# Tuning an antibody Fv against TnpV

The target is the TnpV protein from Micromonosporaceae.

Target sequence (residues unprefixed): MNQYGSQAKRYWQKNLPRQYGQIEDPVAFFGEMGEAMAEQIDELSRQIAGPDQPGEGYLGKLGRLQMARVEAETEVMRELLPQPEDAQQVEGDPAA

Starting Fv (heavy chain H:, light chain L:, each numbered sequentially): VH: QVQLVQSGAEVKKPGASVKLSCKASGFTFTRNRISWVRQAPGQGLEWMGEIRPRFGIINYAQKFQGRVTITADTSTSTAYMELSSLRSEDTAVYYCARAVSKVTLPEKPKLTNYFDSWGQGTLVTVSS VL: DIQMTQSPSSLSASVGDKVTITCHASQGSKYRFAWYQQKPGKAPKPLIYATSTPQSGVPSRFSGGGSGADYTLTISSLQPEDFATYYCQQEYKGHRTFGQGTKVEIK

Modelled complex:
């Protein structure tokens, strides 16, 4: 289980305990989720980082790559980790 | 209410370009993905590409790479699609659609991303 | 991009019939598969997402299934409002492909 699967597991245990209790095989469940998250984070971070920039130093590049990864992690986690309120709602609720 | 409202029908000549708009309301535009999908008369659906408005990052279908440009204006919550070097086979209805991600329960993780809302479509006619 | 082969391309059926539509993907995509219904002059509507999960408000006669590269949409007892064109869709690494569609007509 990668770091994203472990983070997702802790999030569900803390924020979605009832849904967590319904999971038949948590190791397989969060293992699969973590792999999917890692793939999406890797792809999105490359896209956010973009190509090398003219005149950029080594530390400037490192900072840009690190920021891109943090932004990608934040976005993918927002997309894939349900909020406690959402987990209690009927799927397809039109309310904003 | 989630809504995607598209610009009006267009008539173009071969070789021209067309730029269509898709105005979003009822959801946070920058937290969602917008795809463009077209459908020629009597034909199936064809995915063209998708933008993440927050980052301005686009994935293009291989077929349209180089001819299609997808953009977004976060201040007006509007996505755009521009198709260049138009040909008669580009005559189609063009849809925008919101892509949403979900994780379903309880047996196995079902990570999905699908189009839950579609615009009304814009007819583009390319004729000499 | 993944290629999707949908079959049949069209079918005629009577109210009450069981209808099965299939899609074959050139590469498997676990749980990133959806079905849409489209009526003439209208935008498509989602029916099934994540292979087998019905969208809210979809009648129970619609079901989805499959695994690996092969997926199905089943309408257990066809109703008059079900005459439409049905599309499968798969998502893989931010790219999407539709099947060519199946037109379901009243006999």
């Amino acid at each position: 289980m990668n770091q994203y699967g472990s983070q997702a597991k802790r999030y569900w245990q803390k924020n979605l305990p009832r849904q967590y209790g319904q999971i038949e095989d948590p190791v397989a469940f969060f293992g699969e989720m973590g792999e999917a998250m890692a793939e999406q984070i890797d792809e999105l971070s490359r896209q956010i980082a973009g190509p090398d920039q003219p005149g950029e130093g080594y530390l400037g590049k490192l900072g840009r790559l690190q920021m891109a990864r943090v932004e990608a992690e934040t976005e993918v986690m927002r997309e894939l980790l349900p909020q406690p309120e959402d987990a209690q709602q009927v799927e397809g609720d039109p309310a904003a | 209410q989630v809504q995607l409202v598209q610009s009006g029908a267009e008539v173009k000549k071969p070789g021209a370009s067309v730029k269509l708009s898709c105005k979003a309301s009822g959801f946070t535009f920058t937290r969602n993905r917008i795809s463009w999908v077209r459908q020629a008369p009597g034909q199936g659906l064809e995915w063209m590409g998708e933008i993440r408005p927050r980052f301005g990052i686009i994935n293009y279908a291989q077929k349209f790479q180089g001819r299609v440009t997808i953009t977004a204006d976060t201040s007006t919550s509007t996505a755009y699609m521009e198709l260049s070097s138009l040909r008669s086979e580009d005559t189609a209805v063009y849809y925008c659609a919101r892509a949403v991600s979900k994780v379903t329960l309880p047996e196995k993780p079902k990570l999905t991303n699908y189009f839950d809302s579609w615009g009304q479509g814009t007819l583009v006619t390319v004729s000499s | 991009d993944i290629q999707m082969t949908q079959s049949p391309s069209s079918l005629s059926a009577s109210v009450g019939d069981k209808v099965t539509i299939t899609c074959h993907a050139s590469q498997g995509s676990k749980y990133r598969f959806a079905w849409y219904q489209q009526k003439p002059g209208k935008a498509p509507k989602p029916l099934i997402y994540a292979t087998s999960t019905p969208q809210s408000g979809v009648p129970s006669r619609f079901s989805g299934g499959g695994s690996g590269a092969d997926y199905t949409l089943t309408i257990s007892s066809l109703q008059p409002e079900d005459f439409a064109t049905y599309y499968c869709q798969q998502e893989y690494k931010g790219h999407r492909t539709f099947g060519q569609g199946t037109k379901v007509e009243i006999k």

Every structure and outcome here is computed rather than measured, so effects on binding are at best plausible predictions.

## Mutant 1

With H:R31Y, H:R52Q and H:S101Y, the design ranks far worse. It has no reliable predicted pose, so only the old contacts can guide us. H:Arg52 in CDR-H2 lies against Leu44 and forms salt bridges with Glu75 and Glu79, which neutral glutamine cannot replace. That is a plausible cause, though the tyrosines might also crowd Arg78 and Glu79.

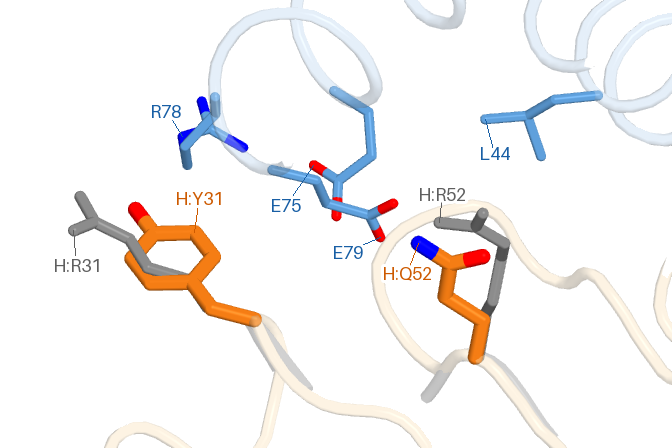
H:R31Y and H:R52Q laid onto the parent's pose near Leu44, Glu75, Arg78 and Glu79, with old side chains gray, new ones orange and target residues blue. Here and below, any dashes link polar atoms that lie close in one sampled model; the text counts only contacts that most of the models share.

## Mutant 2

H:R54K, H:F55Y and H:K108L leave the ranking about the same, and the parent sequence stays. H:Lys54 keeps the Glu75 salt bridge without arginine's closeness to the positive Arg78. H:Tyr55 retains Ile48 and Glu75 but loses Glu71, while H:Leu108 gains Ala28 and Glu32. Elsewhere, H:Arg52 loses its bridge to Glu75 and H:Glu107 approaches the similarly charged Glu24. Gains and losses may cancel.

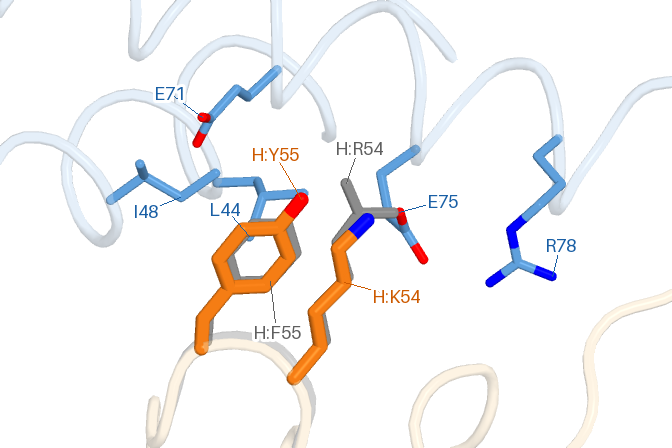
H:F55Y and H:R54K with Leu44, Ile48, Glu71, Glu75 and Arg78.

## Mutant 3

The pair H:R31N and H:S101P ranks better and becomes the parent sequence. In CDR-H1, H:Arg31 had placed its positive charge beside Arg78. Asparagine keeps the contact and adds hydrogen bonds, including one through the backbone, so likely repulsion gives way to attraction. H:Pro101 rests on Glu79 as serine did and may stiffen CDR-H3, where H:Leu105 now reaches Ile23. Either mutation could be responsible.

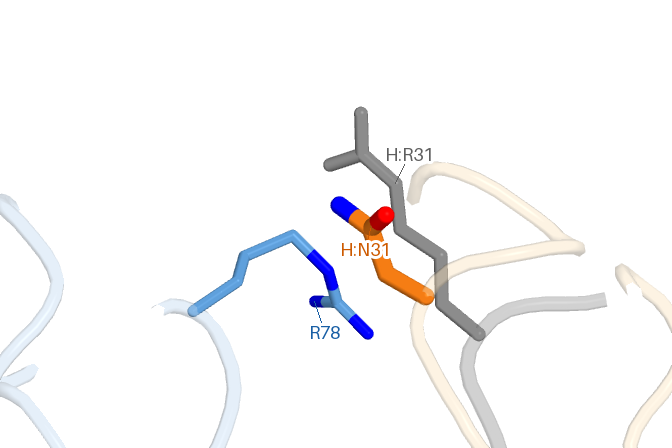
H:R31N beside Arg78.

## Mutant 4

Combining H:N31P, H:R54K and H:K108R gives a design that ranks far worse. Proline has no hydrogen-bond donor, and H:Pro31 only grazes Glu75 and Arg78. H:Ile57 also loses Ile48. H:Lys54 still pairs with Glu75, and H:Arg108 gains a salt bridge to Glu32. Since H:R54K was tolerated in mutant 2, the proline is the likelier culprit.

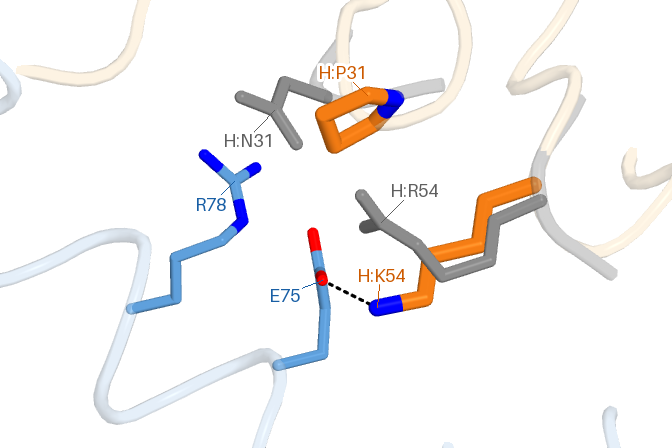
H:R54K and H:N31P with Glu75 and Arg78.

## Mutant 5

H:R33G, H:P109V and L:Y49D together rank far worse, with no dependable model of the complex. Glycine removes the salt bridge from H:Arg33 to Glu79, and valine replaces a proline lying against Phe29, Glu32 and Met33. The framework residue L:Tyr49 has no lasting target contact but might support the loops. These effects cannot be separated.

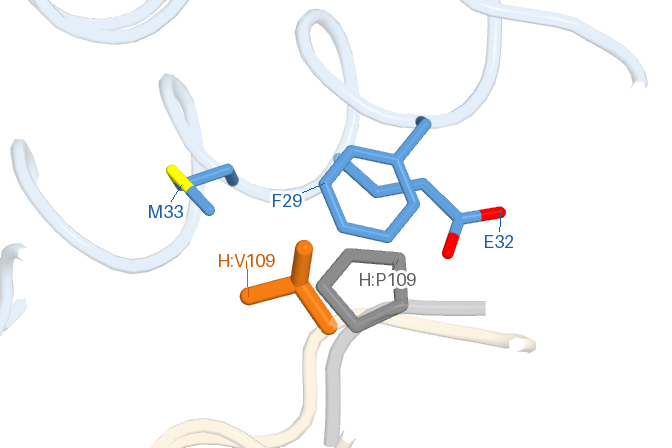
H:P109V with Phe29, Glu32 and Met33.

## Mutant 6

Introducing H:E107P, H:P109F and H:F115L makes the design rank better, and all three are carried forward. At H:109 in CDR-H3, phenylalanine keeps Phe29, Glu32 and Met33 and extends to Ala36. A broad nonpolar ring plausibly suits this largely hydrophobic helix face. H:Pro107 removes a negative charge and just brushes the acidic Glu24, while H:Leu115 makes no consistent contact.

The Fv also repositions: H:Pro106 gains Ile23, H:Val103 loses Leu80, and H:Leu105 loses Ile23 and Phe29. The ring is an appealing explanation, but it is not tested alone.

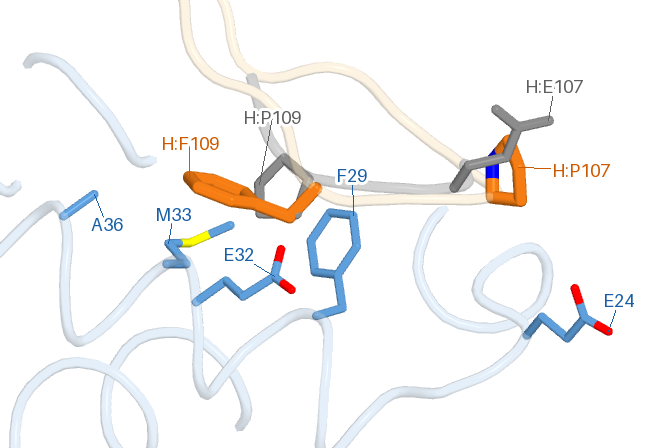
H:P109F and H:E107P with Glu24, Phe29, Glu32, Met33 and Ala36.

## Mutant 7

After H:P101R, L:R32Y and L:Q55E, the ranking is essentially unchanged, so none is kept. H:Arg101 retains Leu80, forms a salt bridge with Glu79 and hydrogen-bonds to Gln40, as does L:Tyr32. L:Glu55 stays clear of the target. In the adjusted pose, H:Val103 regains Leu80 and H:Leu105 loses Gln19. The new polar bonds may only repay the cost of shedding water.

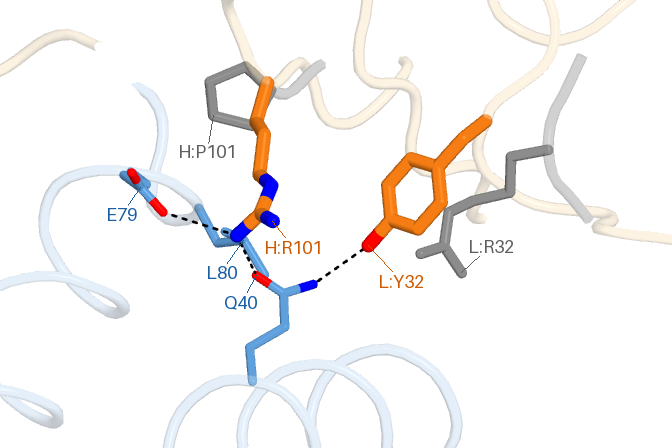
H:P101R and L:R32Y with Gln40, Glu79 and Leu80.

## Mutant 8

The mutant carrying H:R52H, H:P106Y and H:F109Y ranks far worse. H:His52, shorter and mostly neutral, hydrogen-bonds to Glu75 but loses Leu44 and the salt bridges. As the complex rearranges, H:Tyr106 gives up Gln22 and Ile23 for a slight brush with Glu24. H:Tyr109 keeps phenylalanine's contacts, which points suspicion toward the other two mutations.

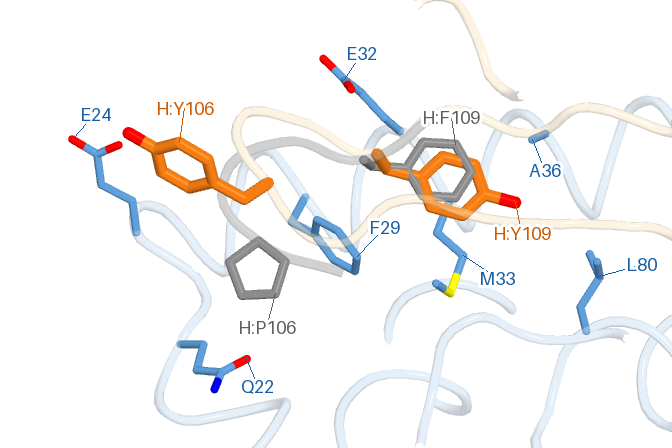
H:F109Y and H:P106Y with Gln22, Glu24, Phe29, Glu32, Met33, Ala36 and Leu80.

## Mutant 9

H:K102R with H:K108V ranks level with the parent sequence, which is retained. The pose moves and H:Arg102 reaches Gln89, near the target's C terminus, where lysine had no regular partner. H:Val108 skims Phe29 just as its predecessor did. Both CDR-H3 positions appear peripheral.

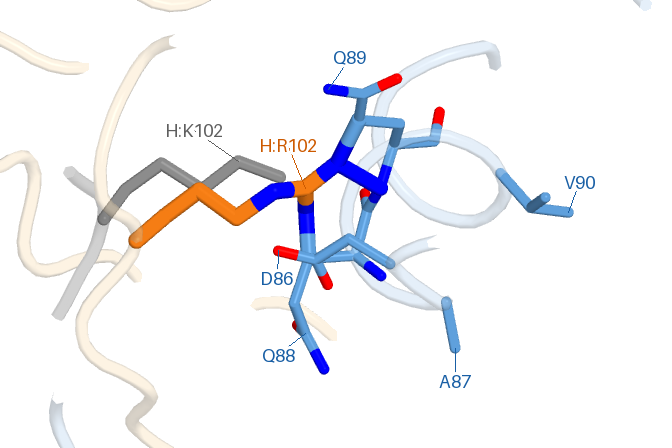
H:K102R with the target segment from Asp86 to Val90.

## Mutant 10

With H:N31T, H:F109V and L:S56Q, the design ranks worse. H:Thr31 still lies against Arg78, and L:Gln56 remains marginal. The clearest change is at H:109, where the small valine holds only Phe29 and gives up Glu32, Met33 and Ala36. The Fv moves, with H:Leu105 losing Gln19 and H:Leu111 losing Leu80. Reduced hydrophobic coverage probably contributes to the drop.

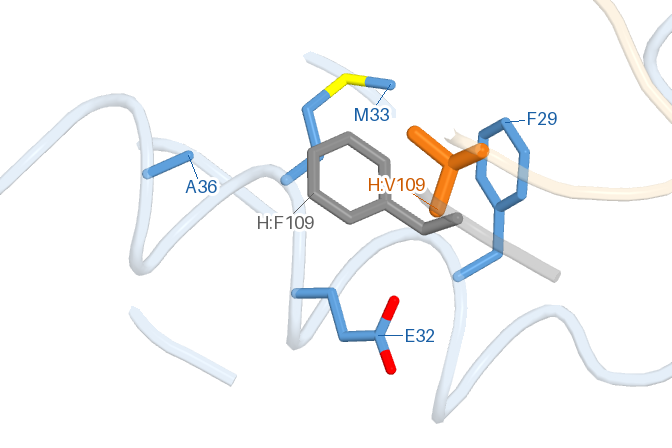
H:F109V with Phe29, Glu32, Met33 and Ala36.

## Mutant 11

H:N31Y, H:I57R and H:F109I produce a mutant that ranks far worse and cannot be placed on the target with confidence. Three contacts are disturbed at once. A bulky ring replaces asparagine beside Arg78, a charge replaces the isoleucine against Gln47 and Ile48, and a smaller, branched side chain replaces H:Phe109. Any of these could matter.

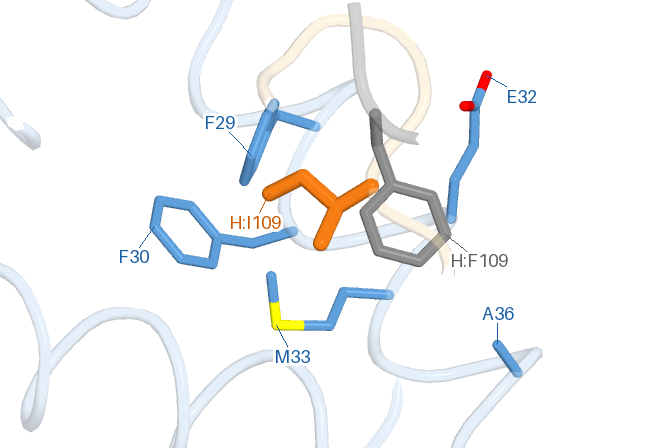
H:F109I laid onto the parent's pose, with Phe29, Phe30, Glu32, Met33 and Ala36.

## Mutant 12

Making H:P101Q and H:F109L barely alters the ranking, and the parent sequence stands. H:Leu109 loses Ala36 but still covers Phe29, Glu32 and Met33. H:Gln101 keeps Leu80 and trades Glu79 for a hydrogen bond to Gln40, while H:Val103 meets Leu80 as the pose adjusts. An aromatic ring at H:109 therefore seems dispensable, at least alongside these gains.

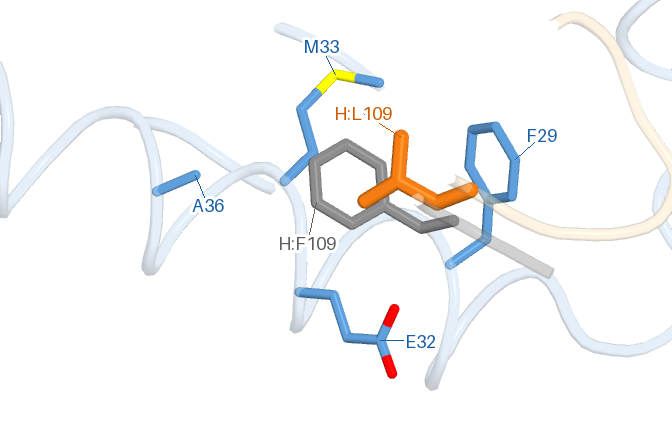
H:F109L with Phe29, Glu32, Met33 and Ala36.

## Mutant 13

H:R52I plus H:F109Y ranks far worse, and the prediction settles on no trustworthy pose. Isoleucine cannot form salt bridges with Glu75 or Glu79. Tyrosine preserved the H:109 contacts in mutant 8, so losing H:Arg52 is the more likely cause, although a cost from the added hydroxyl cannot be excluded.

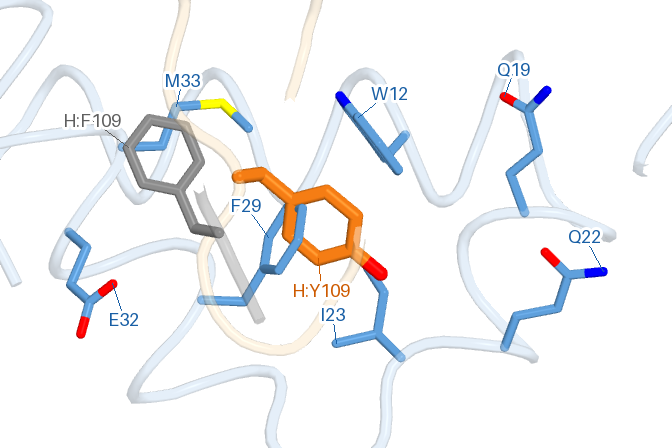
H:F109Y laid onto the parent's pose, with Trp12, Gln19, Gln22, Ile23, Phe29, Glu32 and Met33.

## Mutant 14

Together, H:N31K, H:P106T and H:F109V rank far worse. H:Lys31 makes a backbone hydrogen bond to Arg78 but puts a positive charge beside it again. H:Val109 keeps Glu32, now with a backbone hydrogen bond, and Met33, but loses Phe29 and Ala36. In the altered pose, H:Thr106 leaves Gln22 and Ile23, and H:Leu105 leaves Gln19. Repulsion and thinner packing may add up.

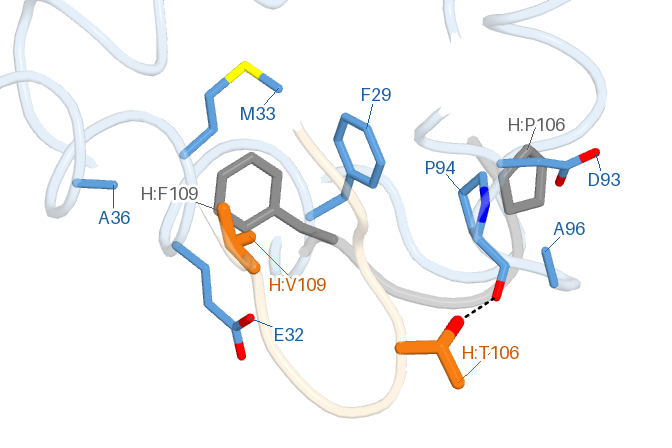
H:F109V and H:P106T with Phe29, Glu32, Met33, Ala36, Asp93, Pro94 and Ala96.

## Mutant 15

The combination of H:T104V, H:P106G and L:S29D ranks better and becomes the parent sequence. The mutated residues' own contacts do not explain this: H:Val104 and L:Asp29 have no stable partner, and H:Gly106 only brushes Ile23 and Phe29 where proline sat against Gln22 and Ile23.

The gains come from neighbors as the Fv resettles. H:Val103 picks up Met33 and Leu80, and H:Leu105 picks up Pro82. Glycine's flexibility may let CDR-H3 seat these hydrophobic side chains better, though no mutant isolates that effect.

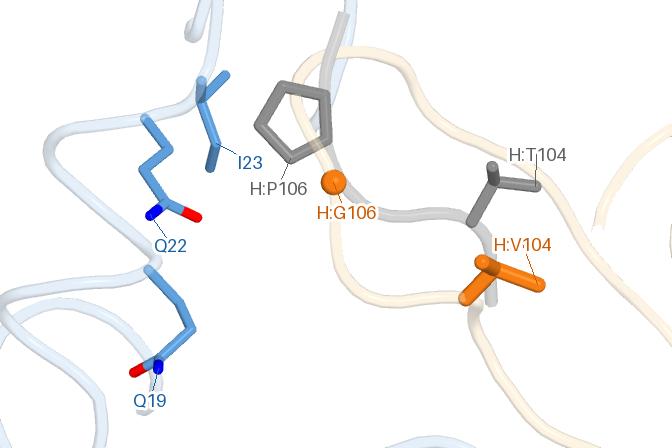
H:P106G and H:T104V with Gln19, Gln22 and Ile23.

## Mutant 16

H:R54Y paired with H:V103W ranks worse. H:Tyr54 loses the Glu75 salt bridge and finds no replacement. H:Trp103 keeps Trp12 and reaches Pro82 but abandons Met33 and Leu80, suggesting it is too large for valine's site. The Fv moves, costing H:Phe55 its Glu71 contact, H:Leu105 its Pro82 contact and H:Pro107 its backbone hydrogen bond with Glu24. New contacts to Leu80, Glu32 and Glu43 apparently do not compensate.

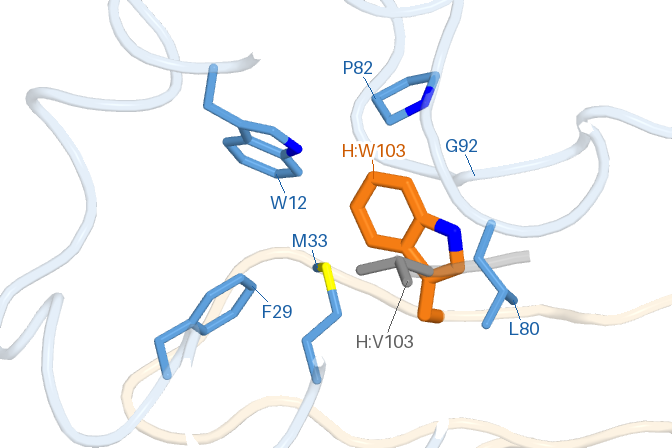
H:V103W with Trp12, Phe29, Met33, Leu80, Pro82 and Gly92.

## Mutant 17

L:R32Y, L:Q55E and L:G94N leave the rank much as it was and are not kept. L:Tyr32 loses arginine's faint contact with Gln40, L:Glu55 remains off the interface, and L:Asn94 merely grazes Glu43. This fits a minor role for the light chain.

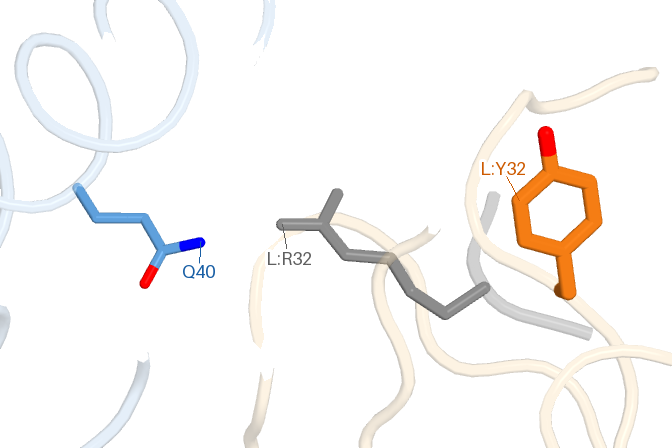
L:R32Y with Gln40.

## What the target wants from a binder

Mutant 15 is the best design overall. It ranks far better than the start and has a confidently predicted interface. It carries H:R31N, H:S101P, H:T104V, H:P106G, H:E107P, H:P109F, H:F115L and L:S29D.

Final sequence: VH: QVQLVQSGAEVKKPGASVKLSCKASGFTFTNNRISWVRQAPGQGLEWMGEIRPRFGIINYAQKFQGRVTITADTSTSTAYMELSSLRSEDTAVYYCARAVPKVVLGPKFKLTNYLDSWGQGTLVTVSS VL: DIQMTQSPSSLSASVGDKVTITCHASQGDKYRFAWYQQKPGKAPKPLIYATSTPQSGVPSRFSGGGSGADYTLTISSLQPEDFATYYCQQEYKGHRTFGQGTKVEIK

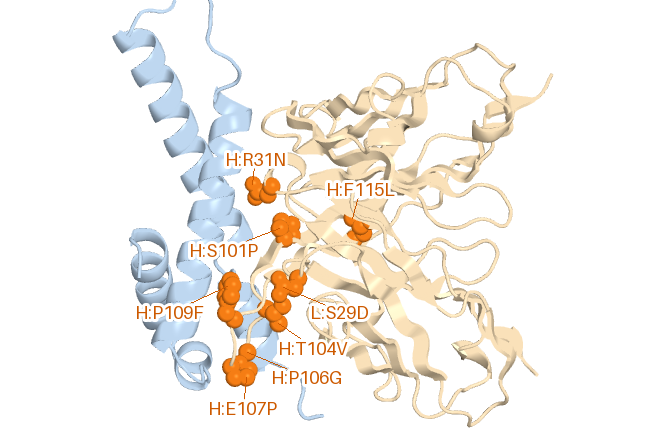
The final complex, with the target pale blue, the binder pale orange and side chains that differ from the start as orange spheres.

The predictions favor positive charge facing the acidic helix residues, with H:Arg33 and H:Arg52 at Glu79 and arginine or lysine at H:54 for Glu75. Beside Arg78, they favor a small, neutral hydrogen-bonding residue such as H:Asn31. Nearby, H:Phe55 and H:Ile57 cover Ile48, and H:Asn59 hydrogen-bonds to Gln47.

From CDR-H3, the predictions favor hydrophobic side chains of the right size. Phenylalanine, or perhaps leucine, at H:109 covers Phe29, Glu32 and Met33. The compact H:Val103 fits among Trp12, Met33 and Leu80, while H:Leu105 meets Trp12, Gln19 and Pro82, and H:Leu111 meets Leu80. H:Gly106 and H:Pro107 may help shape this loop.

The changes to avoid are inferred from combined mutations: removing H:Arg33 or H:Arg52, losing the charge at H:54, placing proline, tyrosine or a positive charge at H:31, using valine or isoleucine at H:109, and enlarging H:103 to tryptophan. Extra polar contacts at the periphery bring no evident gain in predicted binding.